Biochemist: The target is a GntR-type helix-turn-helix domain protein from an unclassified Queuovirinae phage, and the binder is a nanobody.

Target: MFDSAYTQLQENILKLLADKQNAEGLTVRKLCNQLKVATVPVEFALGQLMFEKKVKRSTYGRFVKVDVNA

Starting nanobody: QVQLQESGGGLVQAGGSLRLSCAASGNTSGIIVMGWYRQAPGKEREFVASIRRNGRAFYADSVKGRFTISRDNAKNTVYLQMNSLKPEDTAVYYCAVVARSPGDPDVFDSYWGQGTQVTVSS

Modelled complex:
Amino acid sequence: MFDSAYTQLQENILKLLADKQNAEGLTVRKLCNQLKVATVPVEFALGQLMFEKKVKRSTYGRFVKVDVNA
Amino acid sequence: QVQLQESGGGLVQAGGSLRLSCAASGNTSGIIVMGWYRQAPGKEREFVASIRRNGRAFYADSVKGRFTISRDNAKNTVYLQMNSLKPEDTAVYYCAVVARSPGDPDVFDSYWGQGTQVTVSS
Repeated sequence: MFDSAYTQLQENILKLLADKQNAEGLTVRKLCNQLKVATVPVEFALGQLMFEKKVKRSTYGRFVKVDVNA
Repeated sequence: QVQLQESGGGLVQAGGSLRLSCAASGNTSGIIVMGWYRQAPGKEREFVASIRRNGRAFYADSVKGRFTISRDNAKNTVYLQMNSLKPEDTAVYYCAVVARSPGDPDVFDSYWGQGTQVTVSS
């Protein structure tokens, strides 16, 4: 069984990055602050999301949601 | 409380290979994900690879196809096989672990190794 809290973290990251206020992206620091989660869980979650092509790095250390245009 | 012991770093020529190991000990039952970060001098720490308990692995684009992460759940040990090494891979490599806090599934604990130097010469 997958850890539901870790899966929820990934979903919460995607929700924050989908918010129009965050269209330019968020840094790890801002994600940690808004989600109240430590750096390592957030960075591992981002690594998985980037591998899955749901998130990509942007300028100034920010991460943005990948728009699926299929 | 989880203690991490890293090994396997060193000096290697470009095109060569190294294998890093990180053994977790202590209260390891809550470990969710294990992985590796690296930090080169003057740069921010960057994600390299991670692996979940079920064996699913994830990689940074910069290492995909060259590095392979694996784990031995019985030994709570994660391995990073680094092939086709480039000078750009030179960094201190840190093992990291995320675990659930005992008694609270919504709280994470995180742990870091001491780091092991990997130097790739041209």

Where is the site?

Structural biologist: Mainly on two helical stretches of the target, one bearing A5, Y6 and L9, the other running from T39 to E52. Numbering is sequential along each chain. All structures and binding effects here are computed predictions, not measurements.

Biochemist: What does R52→L do in the nanobody's CDR2?

Structural biologist: It is predicted to bind better and becomes the parent. The starting design has no reliable placement on the target, whereas this mutant docks with L52 grazing target Y6. A compact hydrophobic side chain may suit that aromatic neighbor, though the contact is light.

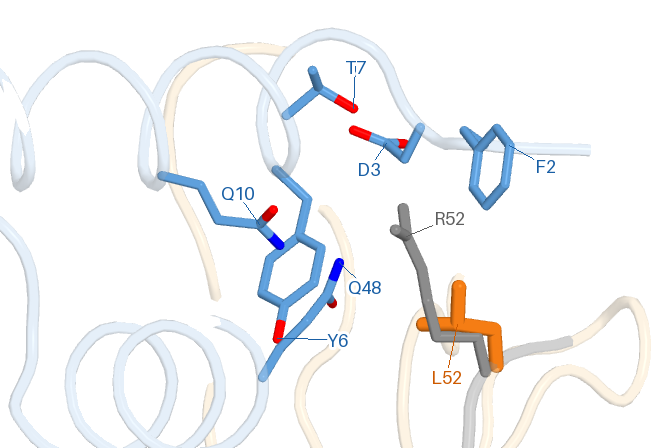
R52→L near target D3, Y6 and Q48, with the old side chain gray, the new one orange and target residues blue. In every panel, a dashed line is a polar contact in that particular model; the discussion ignores those that don't recur across predictions.

Biochemist: And A96→S/R100→W/F108→P in CDR3?

Structural biologist: The predicted effect is strongly negative, and the docking becomes uncertain. In the parent, A96 rests against target F44, R100 forms a salt bridge with target D3, and F108 covers target A5, Y6, V37 and P41. Any of these could be what the mutant misses.

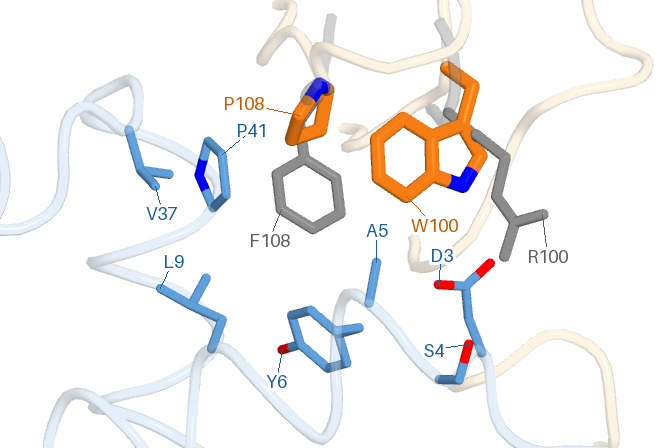
F108→P and R100→W laid onto the parent's pose, near target D3, Y6 and P41.

Biochemist: How about I32→M/M34→D/R100→K?

Structural biologist: It comes out behind in the prediction, without a dependable pose. Parent I32 lies against target D3 and Y6, and M34 brushes target F44. Aspartate may be unwelcome by that ring, and lysine may not reproduce arginine's bridge to D3, but the effects cannot be separated.

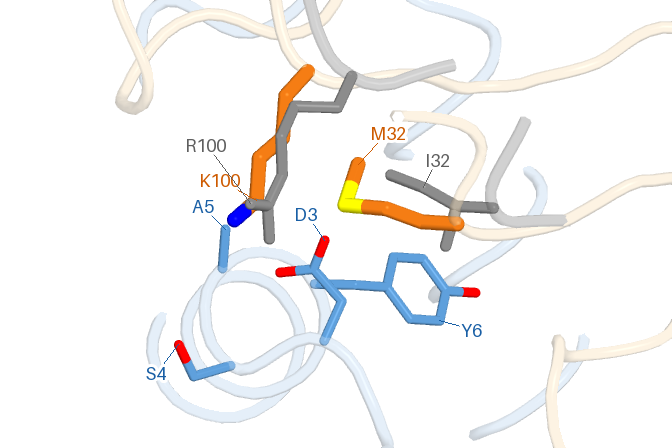
I32→M and R100→K near target D3 and Y6.

Biochemist: What happens with S110→M?

Structural biologist: This mutant is predicted to bind much worse, and no clear pose emerges. The small serine sits against target V40, so there is probably too little room for methionine.

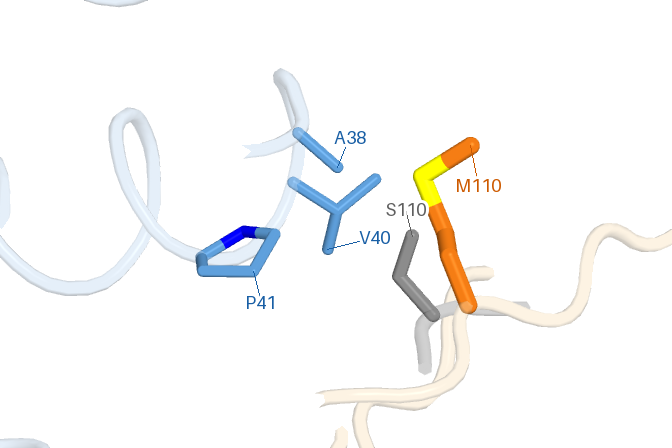
S110→M near target A38, V40 and P41.

Biochemist: And F108→E?

Structural biologist: It falls far behind in the prediction and has no settled position. Glutamate would put a charge where phenylalanine meets the largely nonpolar patch of target A5, Y6, V37 and P41, which is probably costly.

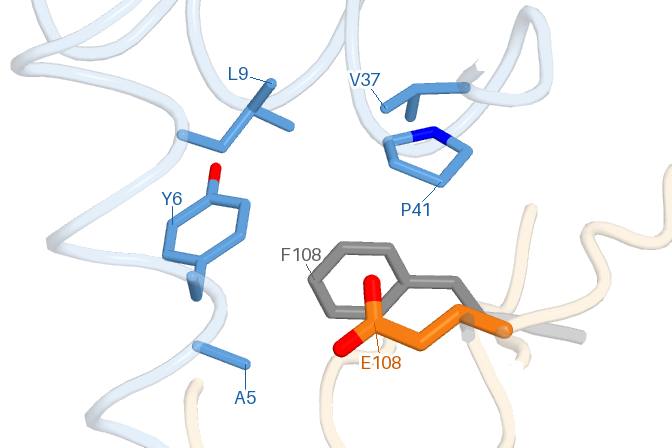
F108→E near target A5, Y6, V37 and P41.

Biochemist: What about L52→M/N54→Y/R56→M in CDR2?

Structural biologist: The predicted effect is negative, again with uncertain docking. Parent L52 and N54 only skim target Y6 and M1, respectively, while R56 forms a salt bridge with target E52. Methionine cannot make that bridge, a plausible but unisolated cause.

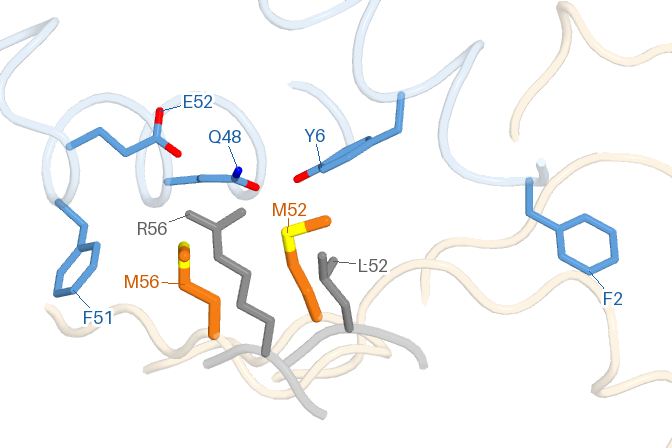
L52→M and R56→M near target Y6, Q48 and E52.

Biochemist: How does F108→L fare?

Structural biologist: It comes out ahead in the prediction and is the new parent. Leucine gives up target V37 but keeps A5, Y6 and P41, and binder S110 now reaches P41 too. The smaller hydrophobic side chain may let CDR3 settle more snugly.

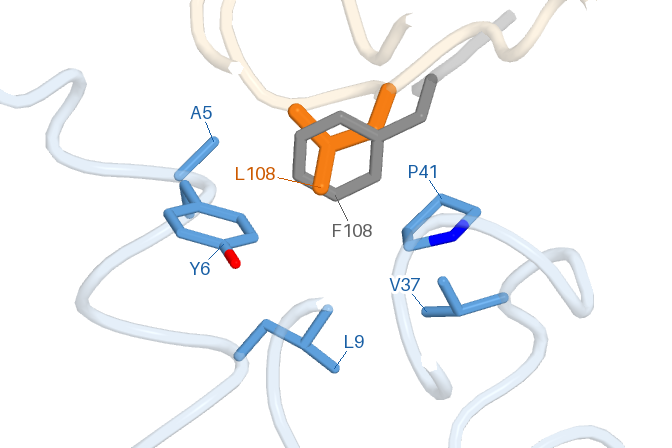
F108→L near target A5, Y6, V37 and P41.

Biochemist: And P105→I?

Structural biologist: Predicted binding is about the same, so the parent stays. Proline grazes target D3 and A5, and isoleucine only A5, suggesting a peripheral position.

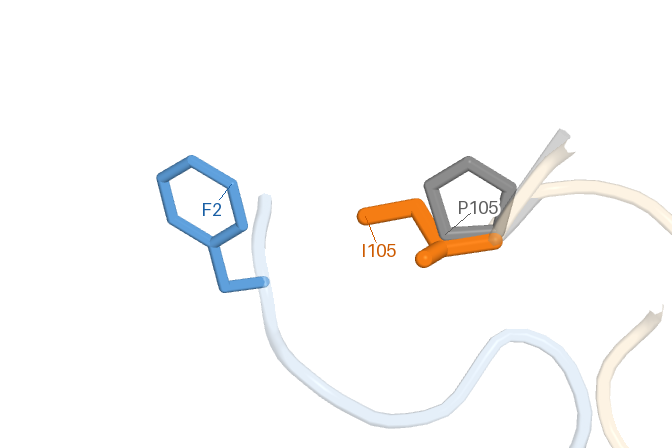
P105→I near target F2.

Biochemist: What does V98→F do?

Structural biologist: The predicted effect is strongly negative, leaving no trustworthy pose. Valine nestles among target V40, P41 and F44. Phenylalanine is also hydrophobic, but likely too bulky for that space.

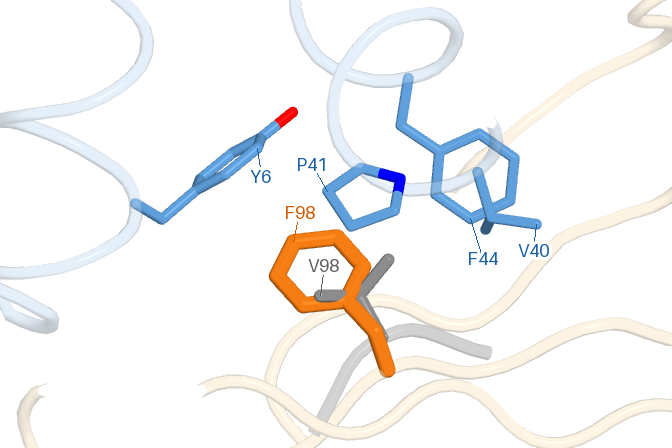
V98→F near target V40, P41 and F44.

Biochemist: How about F58→Y in CDR2?

Structural biologist: It is predicted to bind worse. Tyrosine keeps phenylalanine's contacts with target Q48 and F51, adds a hydrogen bond to Q48 and meets E52, while binder Y37 gains target E43 and F44. However, binder R56 loses its salt bridge with E52, which may outweigh those additions.

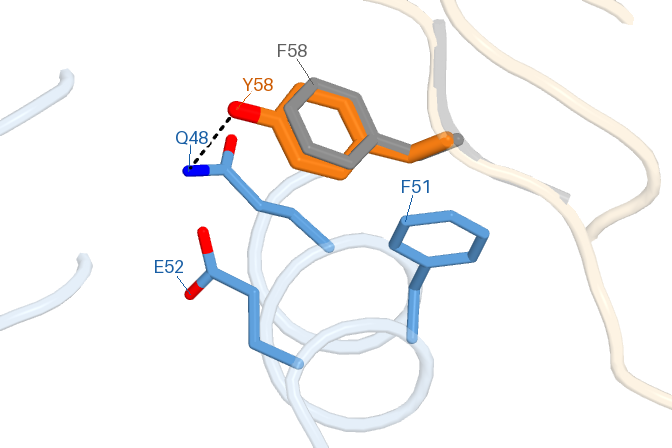
F58→Y near target Q48, F51 and E52.

Biochemist: And L52→R/A57→T/P105→G?

Structural biologist: The mutant comes out behind in the prediction. Where leucine brushes target Y6 and Q48, arginine lies against Y6, hydrogen-bonds to Q48 and forms a salt bridge with target D3. Positions 57 and 105 still just skim target F51 and A5, respectively. These contacts don't explain the decline, although it agrees with the earlier preference for leucine at 52.

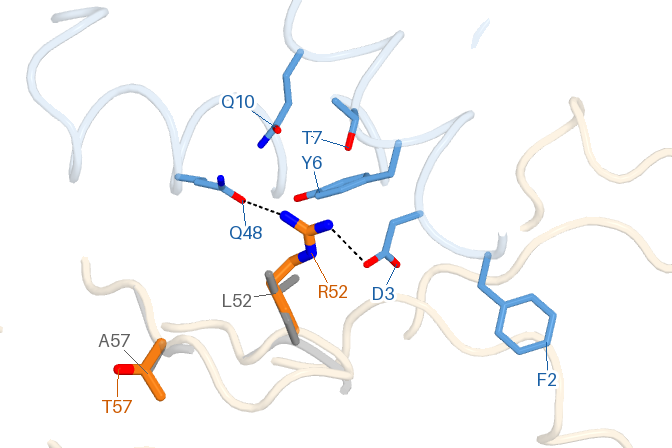
L52→R and A57→T near target D3, Y6 and Q48.

Biochemist: What about S29→F/R100→Q/D106→K?

Structural biologist: The predicted effect is positive, and all three carry forward. Position 29 has no lasting target contact either way, and 106 only grazes target A5. Q100 trades the salt bridge with target D3 for light touches on F2 and S4. That bridge is evidently dispensable here, but the contacts don't reveal which mutation helps.

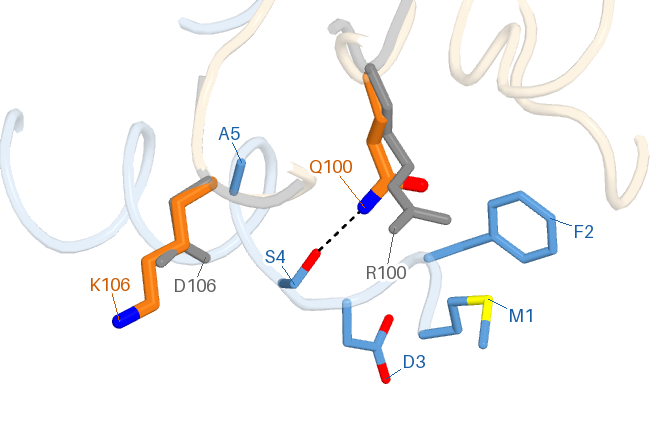
R100→Q and D106→K near target F2, D3, S4 and A5.

Biochemist: And Q100→R/K106→D/L108→F, restoring three original residues?

Structural biologist: It is predicted to bind worse. R100 regains target D3, D106 leaves target A5, and F108 exchanges target L9 for V37. Binder S50 and N54 pick up target F44 and F2, respectively, but S110 loses target P41. This fits the advantage of leucine at 108, though the other reversions may contribute.

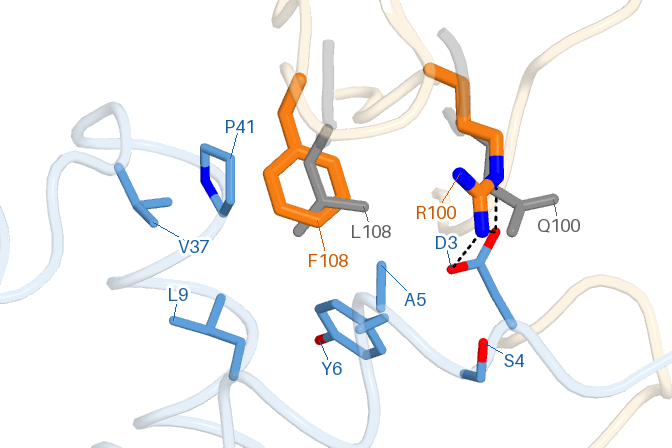
L108→F and Q100→R near target D3, Y6, L9, V37 and P41.

Biochemist: What does A99→R do?

Structural biologist: It comes out ahead in the prediction and becomes the parent. Neither residue makes a persistent contact with the target, so the contacts offer no explanation. An indirect effect on CDR3's shape is possible.

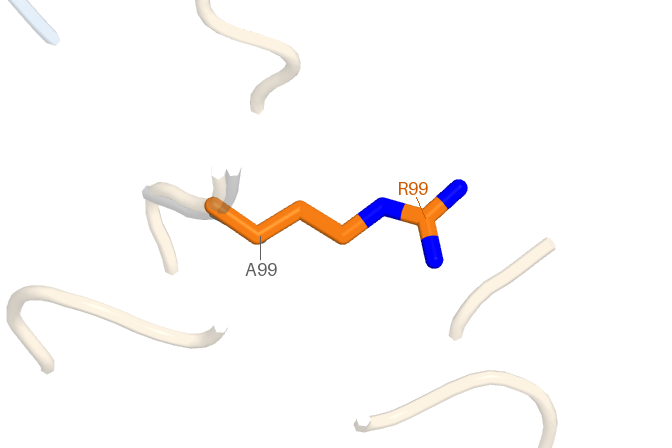
A99→R, with no target residue close enough to be drawn.

Biochemist: How about F58→I?

Structural biologist: Predicted binding is much worse. Isoleucine still meets target Q48 and F51 and adds G47, but binder Y59 loses its hold on F51. A flat ring probably supports this edge of the interface better than a branched chain.

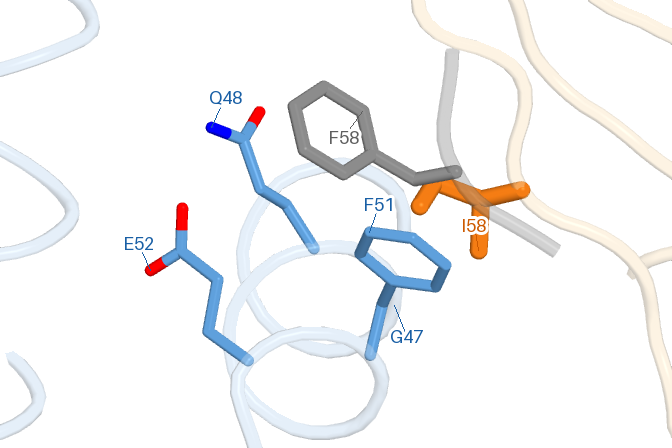
F58→I near target G47, Q48 and F51.

Biochemist: And P105→F?

Structural biologist: The predicted effect is neutral, and the parent is kept. Both residues merely brush target A5, and a new contact between binder S50 and target F44 brings no clear benefit.

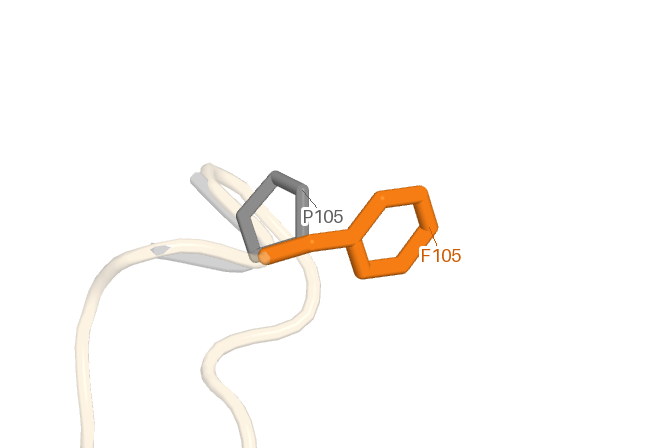
P105→F, with no target residue close enough to be drawn.

Biochemist: What happens with L52→M/F58→T/S110→A?

Structural biologist: It lands far behind in the prediction. M52 keeps target Y6, and T58 adds target G47 to Q48 and F51, but A110 retains only target V40, losing P41. Although binder S50 gains target F44, binder Y59 and K64 both leave F51, and binder R45 loses its salt bridge with target E43. Removing the ring at 58 is a likely contributor, given the isoleucine mutant, but is not isolated here.

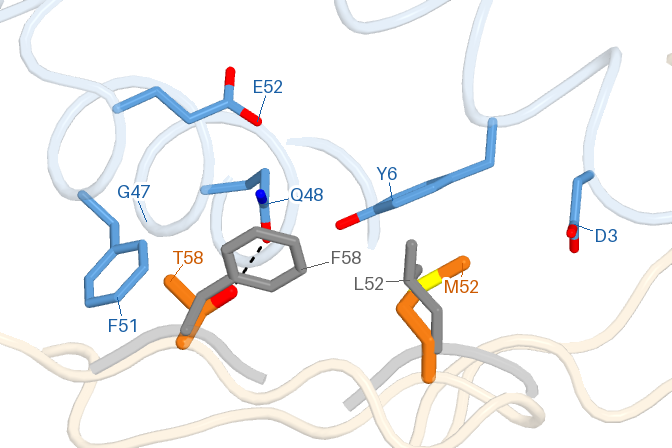
F58→T and L52→M near target Y6, G47, Q48 and F51.

Biochemist: Which design is best overall, and what does this target want?

Structural biologist: The best carries S29→F/R52→L/A99→R/R100→Q/D106→K/F108→L. It is predicted to bind far better than the start, with moderate confidence in the interface.

Final nanobody: QVQLQESGGGLVQAGGSLRLSCAASGNTFGIIVMGWYRQAPGKEREFVASILRNGRAFYADSVKGRFTISRDNAKNTVYLQMNSLKPEDTAVYYCAVVRQSPGDPKVLDSYWGQGTQVTVSS

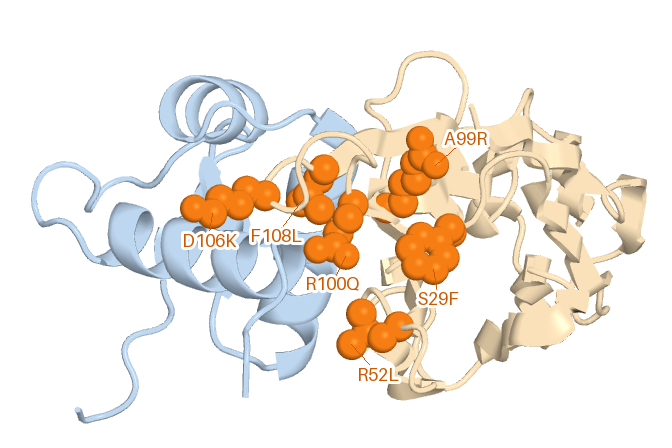
The final complex, with the target pale blue, the binder pale orange and side chains that differ from the start as orange spheres.

Structural biologist: The predictions favor a closely fitted, mostly hydrophobic surface. Binder I32, V33, L52 and L108 surround target Y6, with leucine preferred to arginine at 52 and to phenylalanine at 108. Binder F47, A96, V98, S110 and W112 together cover target V40, P41 and F44, where 98 and 110 seem to need compact side chains. Target F51 is held by binder F58, Y59 and K64, and phenylalanine is the best residue tried at 58.

Salt bridges from binder R45 to target E43 and binder R56 to target E52 look worth preserving, while one to target D3 appears optional. Binder position 105 tolerates larger hydrophobic residues, and arginine is favored at 99 without direct contact. The predictions argue against bulk at 98 or 110, a negative charge at 108, and removing or hydroxylating the ring at 58.